Researcher: The target is a PqqD family protein from Bacillota: MSNIKVDRKGIVMIFIKDKDTEYRIDKEEFGCSIRGKGVYIEGNATVYTILEMYSNTKSVEKVVLGLKEQEEFFESDIMEMLDSVSRQFQDAGVFEEFCLAIKEFHDRNH

The starting minibinder is: DEAAEYDFLVRHRDDRAAVRAYLQSLGFRVESEDMLDPVIAITRAPVIGKDPESLAAWNSAARRVRLMRAIRERLDEYAQ

Predicted complex (target, then binder):
């Protein structure tokens, strides 16, 4: 089932538990805002889409498949995008399990 | 001017007493030190998914207003 929730103000949000931290991701006009682990992060629309798909599937493979269907990109372009997002999350100290899963998927499919 | 308010908080984010005093001057009830943590986190908000448009949005007055409103929302949530 989708993890998408809407509060009383109409704010669309999703929640992702990654390791021992629960992240709240609010949909924004510019993309998204992310709260958790003592940080506040902004992401673009692509970041929101990636996190929404991951929240629903908890599978990097399914995120890649979903992006191929929605964005009509070649898999190599999607992997470059996921590697870039993963590096930025890692630099921010967030989404440790997701970042590891992206690396493992990339290593398995290089 | 919400952009100016945000800029003040960014400028003084390492001085918790200054942040507290400033928030109180804006009318917020800052009853505990842990109320400052989400405020300070928002003053350091990184942007992920960088592209030319994202970089422009990072420095815009509209973004500063948006982030100040996020701060107000967090403080309101804390105060209930």
């Amino acid at each position: 089932m989708s993890n998408i929730k809407v509060d009383r103000k109409g704010i669309v949000m999703i929640f992702i538990k990654d390791k021992d931290t629960e992240y709240r991701i609010d949909k924004e006009e510019f993309g998204c805002s992310i709260r958790g682990k003592g940080v506040y992060i902004e992401g673009n629309a692509t970041v929101y889409t990636i996190l929404e798909m991951y929240s629903n599937t908890k599978s990097v493979e399914k995120v890649v498949l979903g992006l191929k269907e929605q964005e009509e990109f070649f898999e190599s372009d999607i992997m470059e995008m996921l590697d870039s997002v993963s590096r930025q999350f890692q630099d921010a100290g967030v989404f440790e399990e997701f970042c590891l899963a992206i690396k493992e998927f990339h290593d398995r499919n290089h | 001017d919400e952009a100016a308010e945000y800029d003040f908080l960014v400028r003084h984010r390492d001085d918790r007493a200054a942040v507290r005093a400033y928030l109180q001057s804006l009318g917020f009830r800052v009853e505990s030190e842990d109320m400052l943590d989400p405020v300070i986190a928002i003053t350091r908000a990184p942007v992920i998914g960088k592209d030319p448009e994202s970089l422009a949005a990072w420095n815009s007055a509209a973004r500063r207003v948006r982030l100040m409103r996020a701060i107000r929302e967090r403080l309101d949530e804390y105060a209930q």

Modeller: All structures and binding outcomes here are predictions, with no measurements behind them.

Researcher: What does M to A at binder position 35 do?

Modeller: M35, in helix 3, has no steady target contact, yet computed binding goes down. The mutant cannot be placed reliably, which the contacts do not explain.

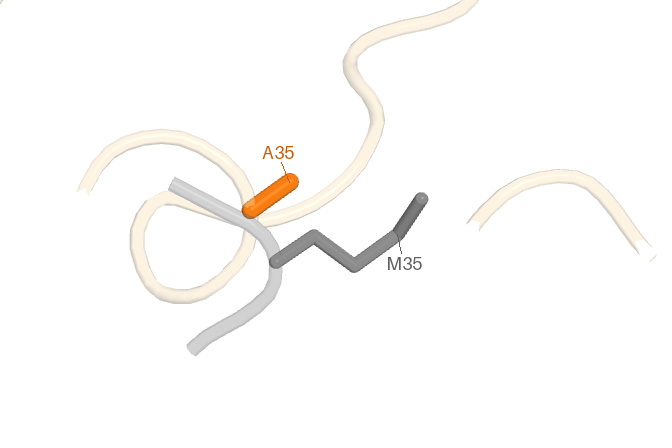
M to A at position 35, with the old side chain gray and the new orange; target residues, blue in close-ups, are too distant to appear. These views use one predicted model apiece and draw its polar contacts as dashes; the discussion ignores those that don't recur across predictions.

Researcher: And I to S at position 48?

Modeller: This loop isoleucine rests against target I41, Q88 and F89, with backbone hydrogen bonds to target E42 and N44. Serine is predicted to weaken binding. No dependable pose emerges, probably because a small polar group cannot cover that largely hydrophobic patch.

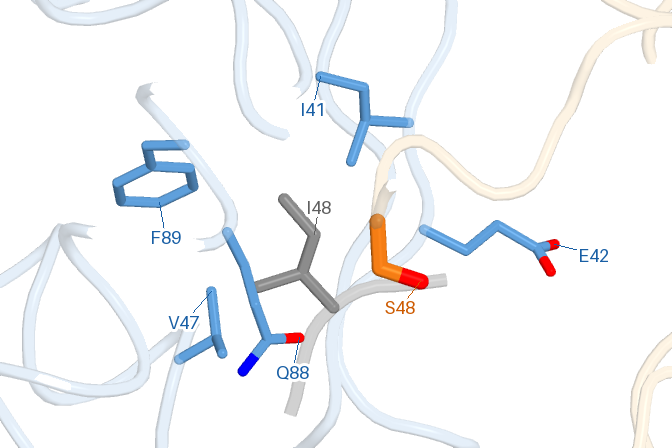
I to S at position 48, overlaid on the parent's pose near target I41, Q88 and F89.

Researcher: What about A to H at position 45 with I to L at position 48?

Modeller: In the same loop, A45 lies against target Y40, while I48 covers the hydrophobic patch. This mutant is a far poorer predicted binder, with uncertain placement. Either substitution could disturb the loop's fit.

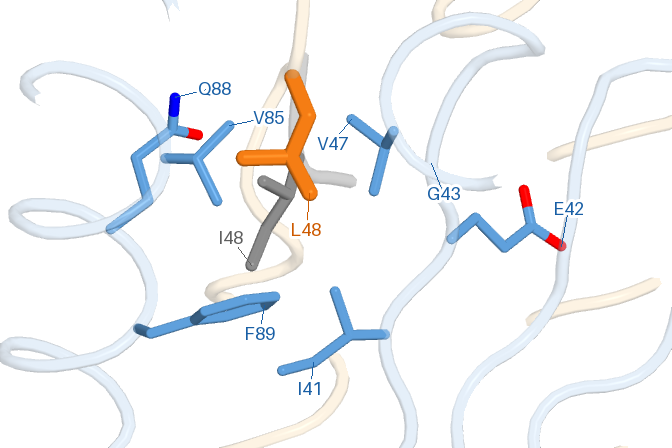
I to L at position 48, near target I41, Q88 and F89.

Researcher: How does P to N at position 46 fare?

Modeller: P46 contacts target I41, and its backbone hydrogen-bonds to that of target E42. The predicted effect is negative, and no clear binding mode remains. Proline's rigid ring may hold the loop in shape for that pairing.

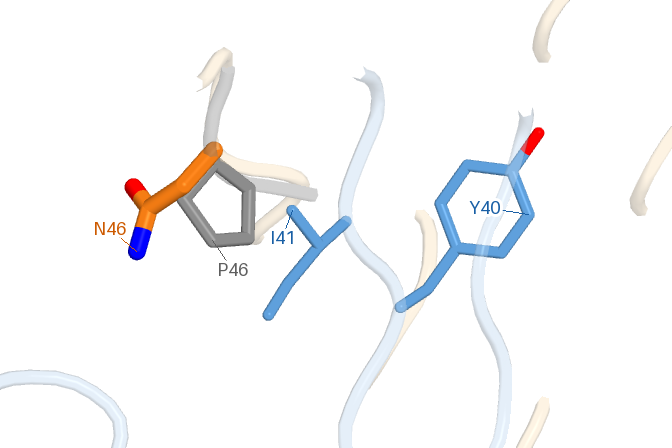
P to N at position 46, beside target Y40 and I41.

Researcher: What about I to R at position 48 plus E to Y at position 77?

Modeller: I48 sits on the hydrophobic patch, and E77, in helix 5, forms a salt bridge with target R35. Computed binding goes down sharply, leaving no credible pose. Burying a charge and losing the bridge could both contribute.

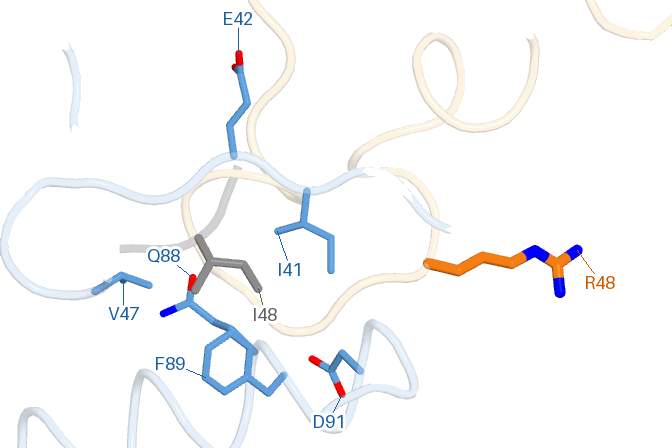
I to R at position 48, overlaid on the parent's pose near target I41, Q88 and F89.

Researcher: And I to L at position 48 alone?

Modeller: Isoleucine's packing partners are again target I41, Q88 and F89. The mutant is a poorer predicted binder and lacks a settled pose. Leucine is similarly hydrophobic but branches differently, so shape seems to matter. The earlier pair fares worse still, suggesting that H45 adds harm.

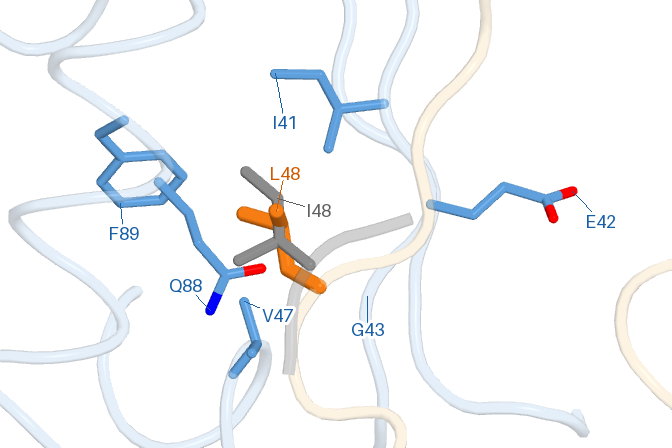
I to L at position 48, near target I41, V47, Q88 and F89.

Researcher: What happens with R to Q at position 74?

Modeller: R74, in helix 5, presses against target R35, bringing two positive charges together. Computed binding goes up, and this mutant becomes the parent. Q74 only grazes R35, so in this setting, easing repulsion may outweigh the lost packing.

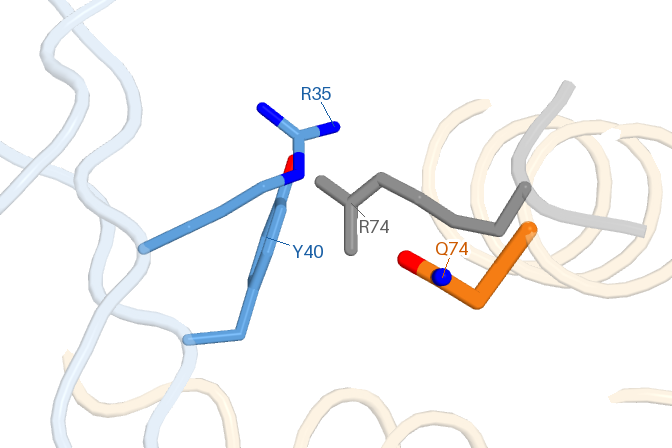
R to Q at position 74, near target R35 and Y40.

Researcher: And L to F at position 67?

Modeller: L67, also in helix 5, leans on target Y40. The modelled interface deteriorates greatly, and the binder's placement becomes unreliable. The larger ring may crowd the tyrosine.

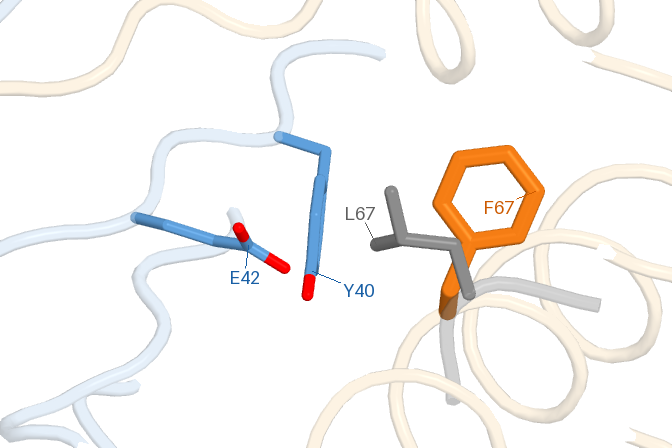
L to F at position 67, beside target Y40 and E42.

Researcher: What does K to R at position 50 do?

Modeller: This loop lysine just brushes target N44. The substitution is predicted to weaken binding. Arginine gains packing against target M81, so the contacts offer no clear explanation.

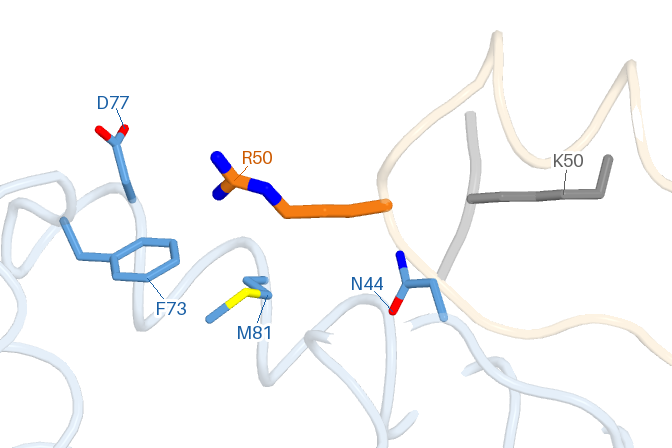
K to R at position 50, near target N44 and M81.

Researcher: How about A to I at position 45?

Modeller: A45 sets its methyl group against target Y40. The predicted effect is strongly negative, with no convincing pose. As the histidine mutant also suggests, there is probably little room here.

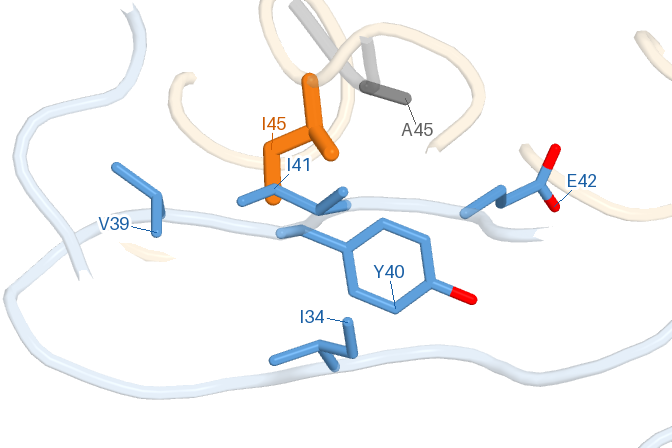
A to I at position 45, overlaid on the parent's pose near target V39, Y40 and I41.

Researcher: And R to T at position 66?

Modeller: From helix 5, R66 lies against target F30 and forms a salt bridge with target E42. Computed binding goes down steeply, and no reliable arrangement appears. Short, neutral threonine presumably replaces neither interaction.

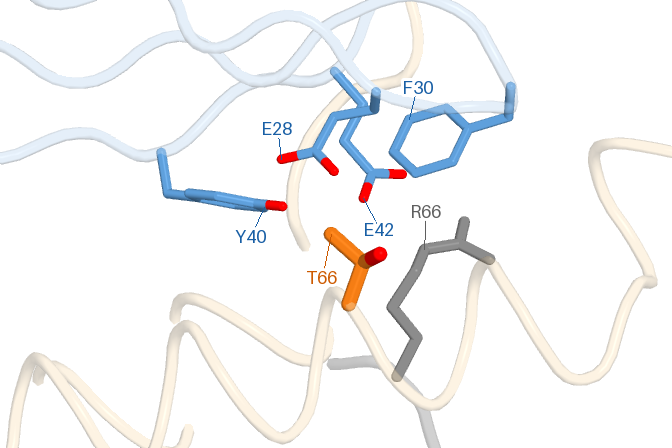
R to T at position 66, near target F30 and E42.

Researcher: What about A to Y at position 70?

Modeller: A70, in helix 5, makes only marginal contact with target Y40. The mutant is a much poorer predicted binder. Its position on the target is unresolved, perhaps because a broad, rigid ring fits badly here.

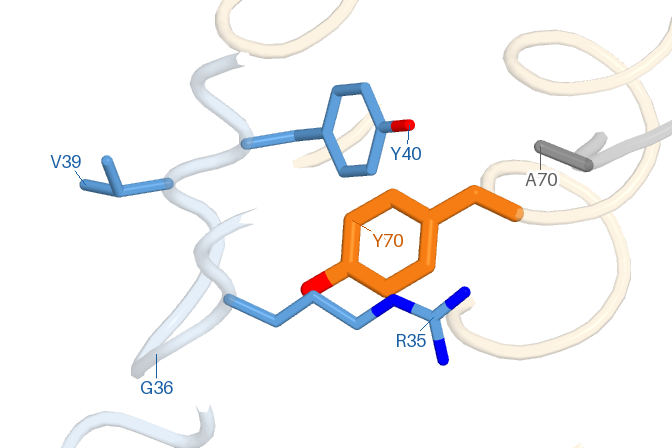
A to Y at position 70, near target R35 and Y40.

Researcher: And A to R at position 70?

Modeller: From that same light contact with target Y40, the modelled interface improves, making this the parent. R70 forms a salt bridge with target E28 and a hydrogen bond to Y40. Its flexible chain reaches polar partners, which apparently outweighs sitting near positive target R35.

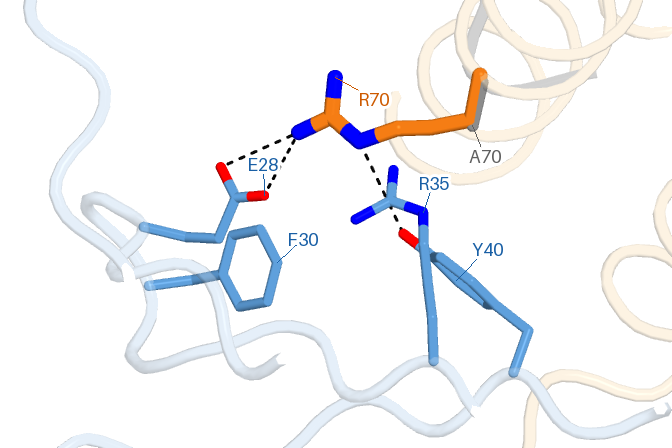
A to R at position 70, near target E28, R35 and Y40.

Researcher: How does L to A at position 67 fare?

Modeller: L67 supplies packing against target Y40. Alanine is predicted to weaken binding greatly, and no trustworthy pose remains. Taken with phenylalanine, this suggests that the site needs something close to leucine's size.

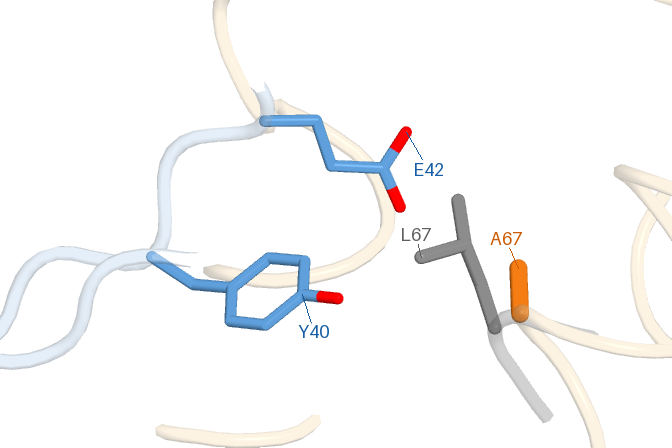
L to A at position 67, beside target Y40 and E42.

Researcher: What about P to D at position 38 with Q to R at position 74?

Modeller: Binder P38, in helix 3, has no lasting target contact, and Q74 skims target R35. The predicted effect is strongly positive, and both substitutions enter the parent. D38 hydrogen-bonds to the backbone of target G38. R74 again lies against R35 despite their like charges, binder E77 gains a salt bridge to R35, and binder R70 no longer has its charge close to it. The new bond and rearranged charges may both help, but neither substitution is isolated here. Glutamine's earlier advantage may depend on its neighbours.

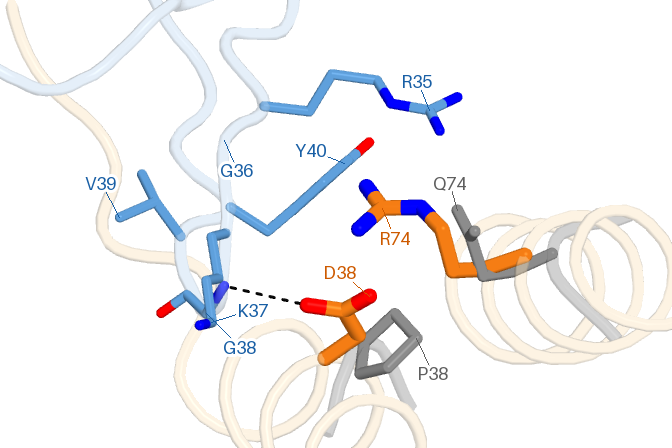
P to D at position 38 and Q to R at position 74, near target R35, G38 and Y40.

Researcher: And D to E at position 34 with E to Q at position 77?

Modeller: D34, in helix 3, forms a salt bridge with target K37, as E77 does with target R35. Computed binding goes down, so the parent stays. Neither new residue keeps a steady target contact. Binder W58 gains packing on target G43, while binder R74 leaves R35 and binder R70 approaches that like charge. Losing the bridges is the likely cost, though their shares cannot be separated.

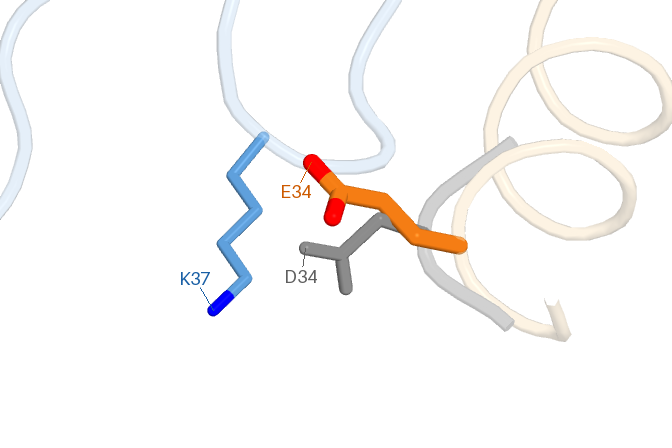
D to E at position 34, beside target K37.

Researcher: Which design is best overall?

Modeller: The current parent, a far better predicted binder than the start. It carries P to D at position 38 and A to R at position 70, with position 74 back to arginine: DEAAEYDFLVRHRDDRAAVRAYLQSLGFRVESEDMLDDVIAITRAPVIGKDPESLAAWNSAARRVRLMRRIRERLDEYAQ

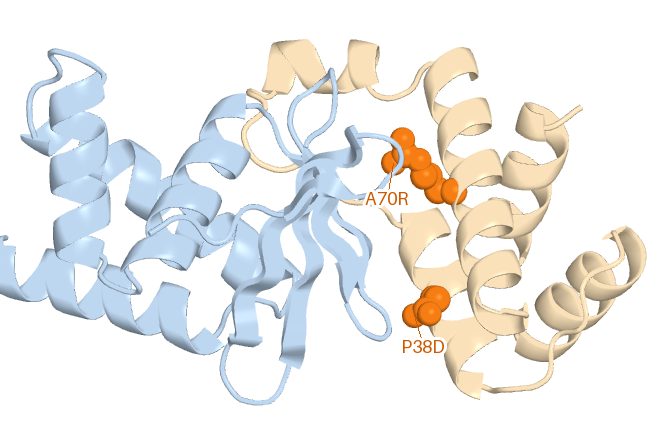
The final complex, with the target pale blue, the binder pale orange and side chains that differ from the start as orange spheres.

Researcher: What does this target want from a binder?

Modeller: The predictions favor a closely fitted loop that pairs its backbone with target E42 and N44: small A45 against target Y40, rigid P46 against target I41, and isoleucine at 48 on the patch around target F89. In helix 5, they favor leucine at 67 against Y40, and arginines at 66 and 70 reaching target E42 and E28.

Acidic residues at binder positions 34, 38 and 77 appear to suit target K37, the G38 backbone and R35, though that evidence comes from paired substitutions, and the preference at 74 remains unsettled. The predictions argue against bulk at 45, serine or even leucine at 48, aromatic rings at 67 or 70, and shortening 66 or 67. They also favor keeping binder M35 and K50, although these make little or no target contact.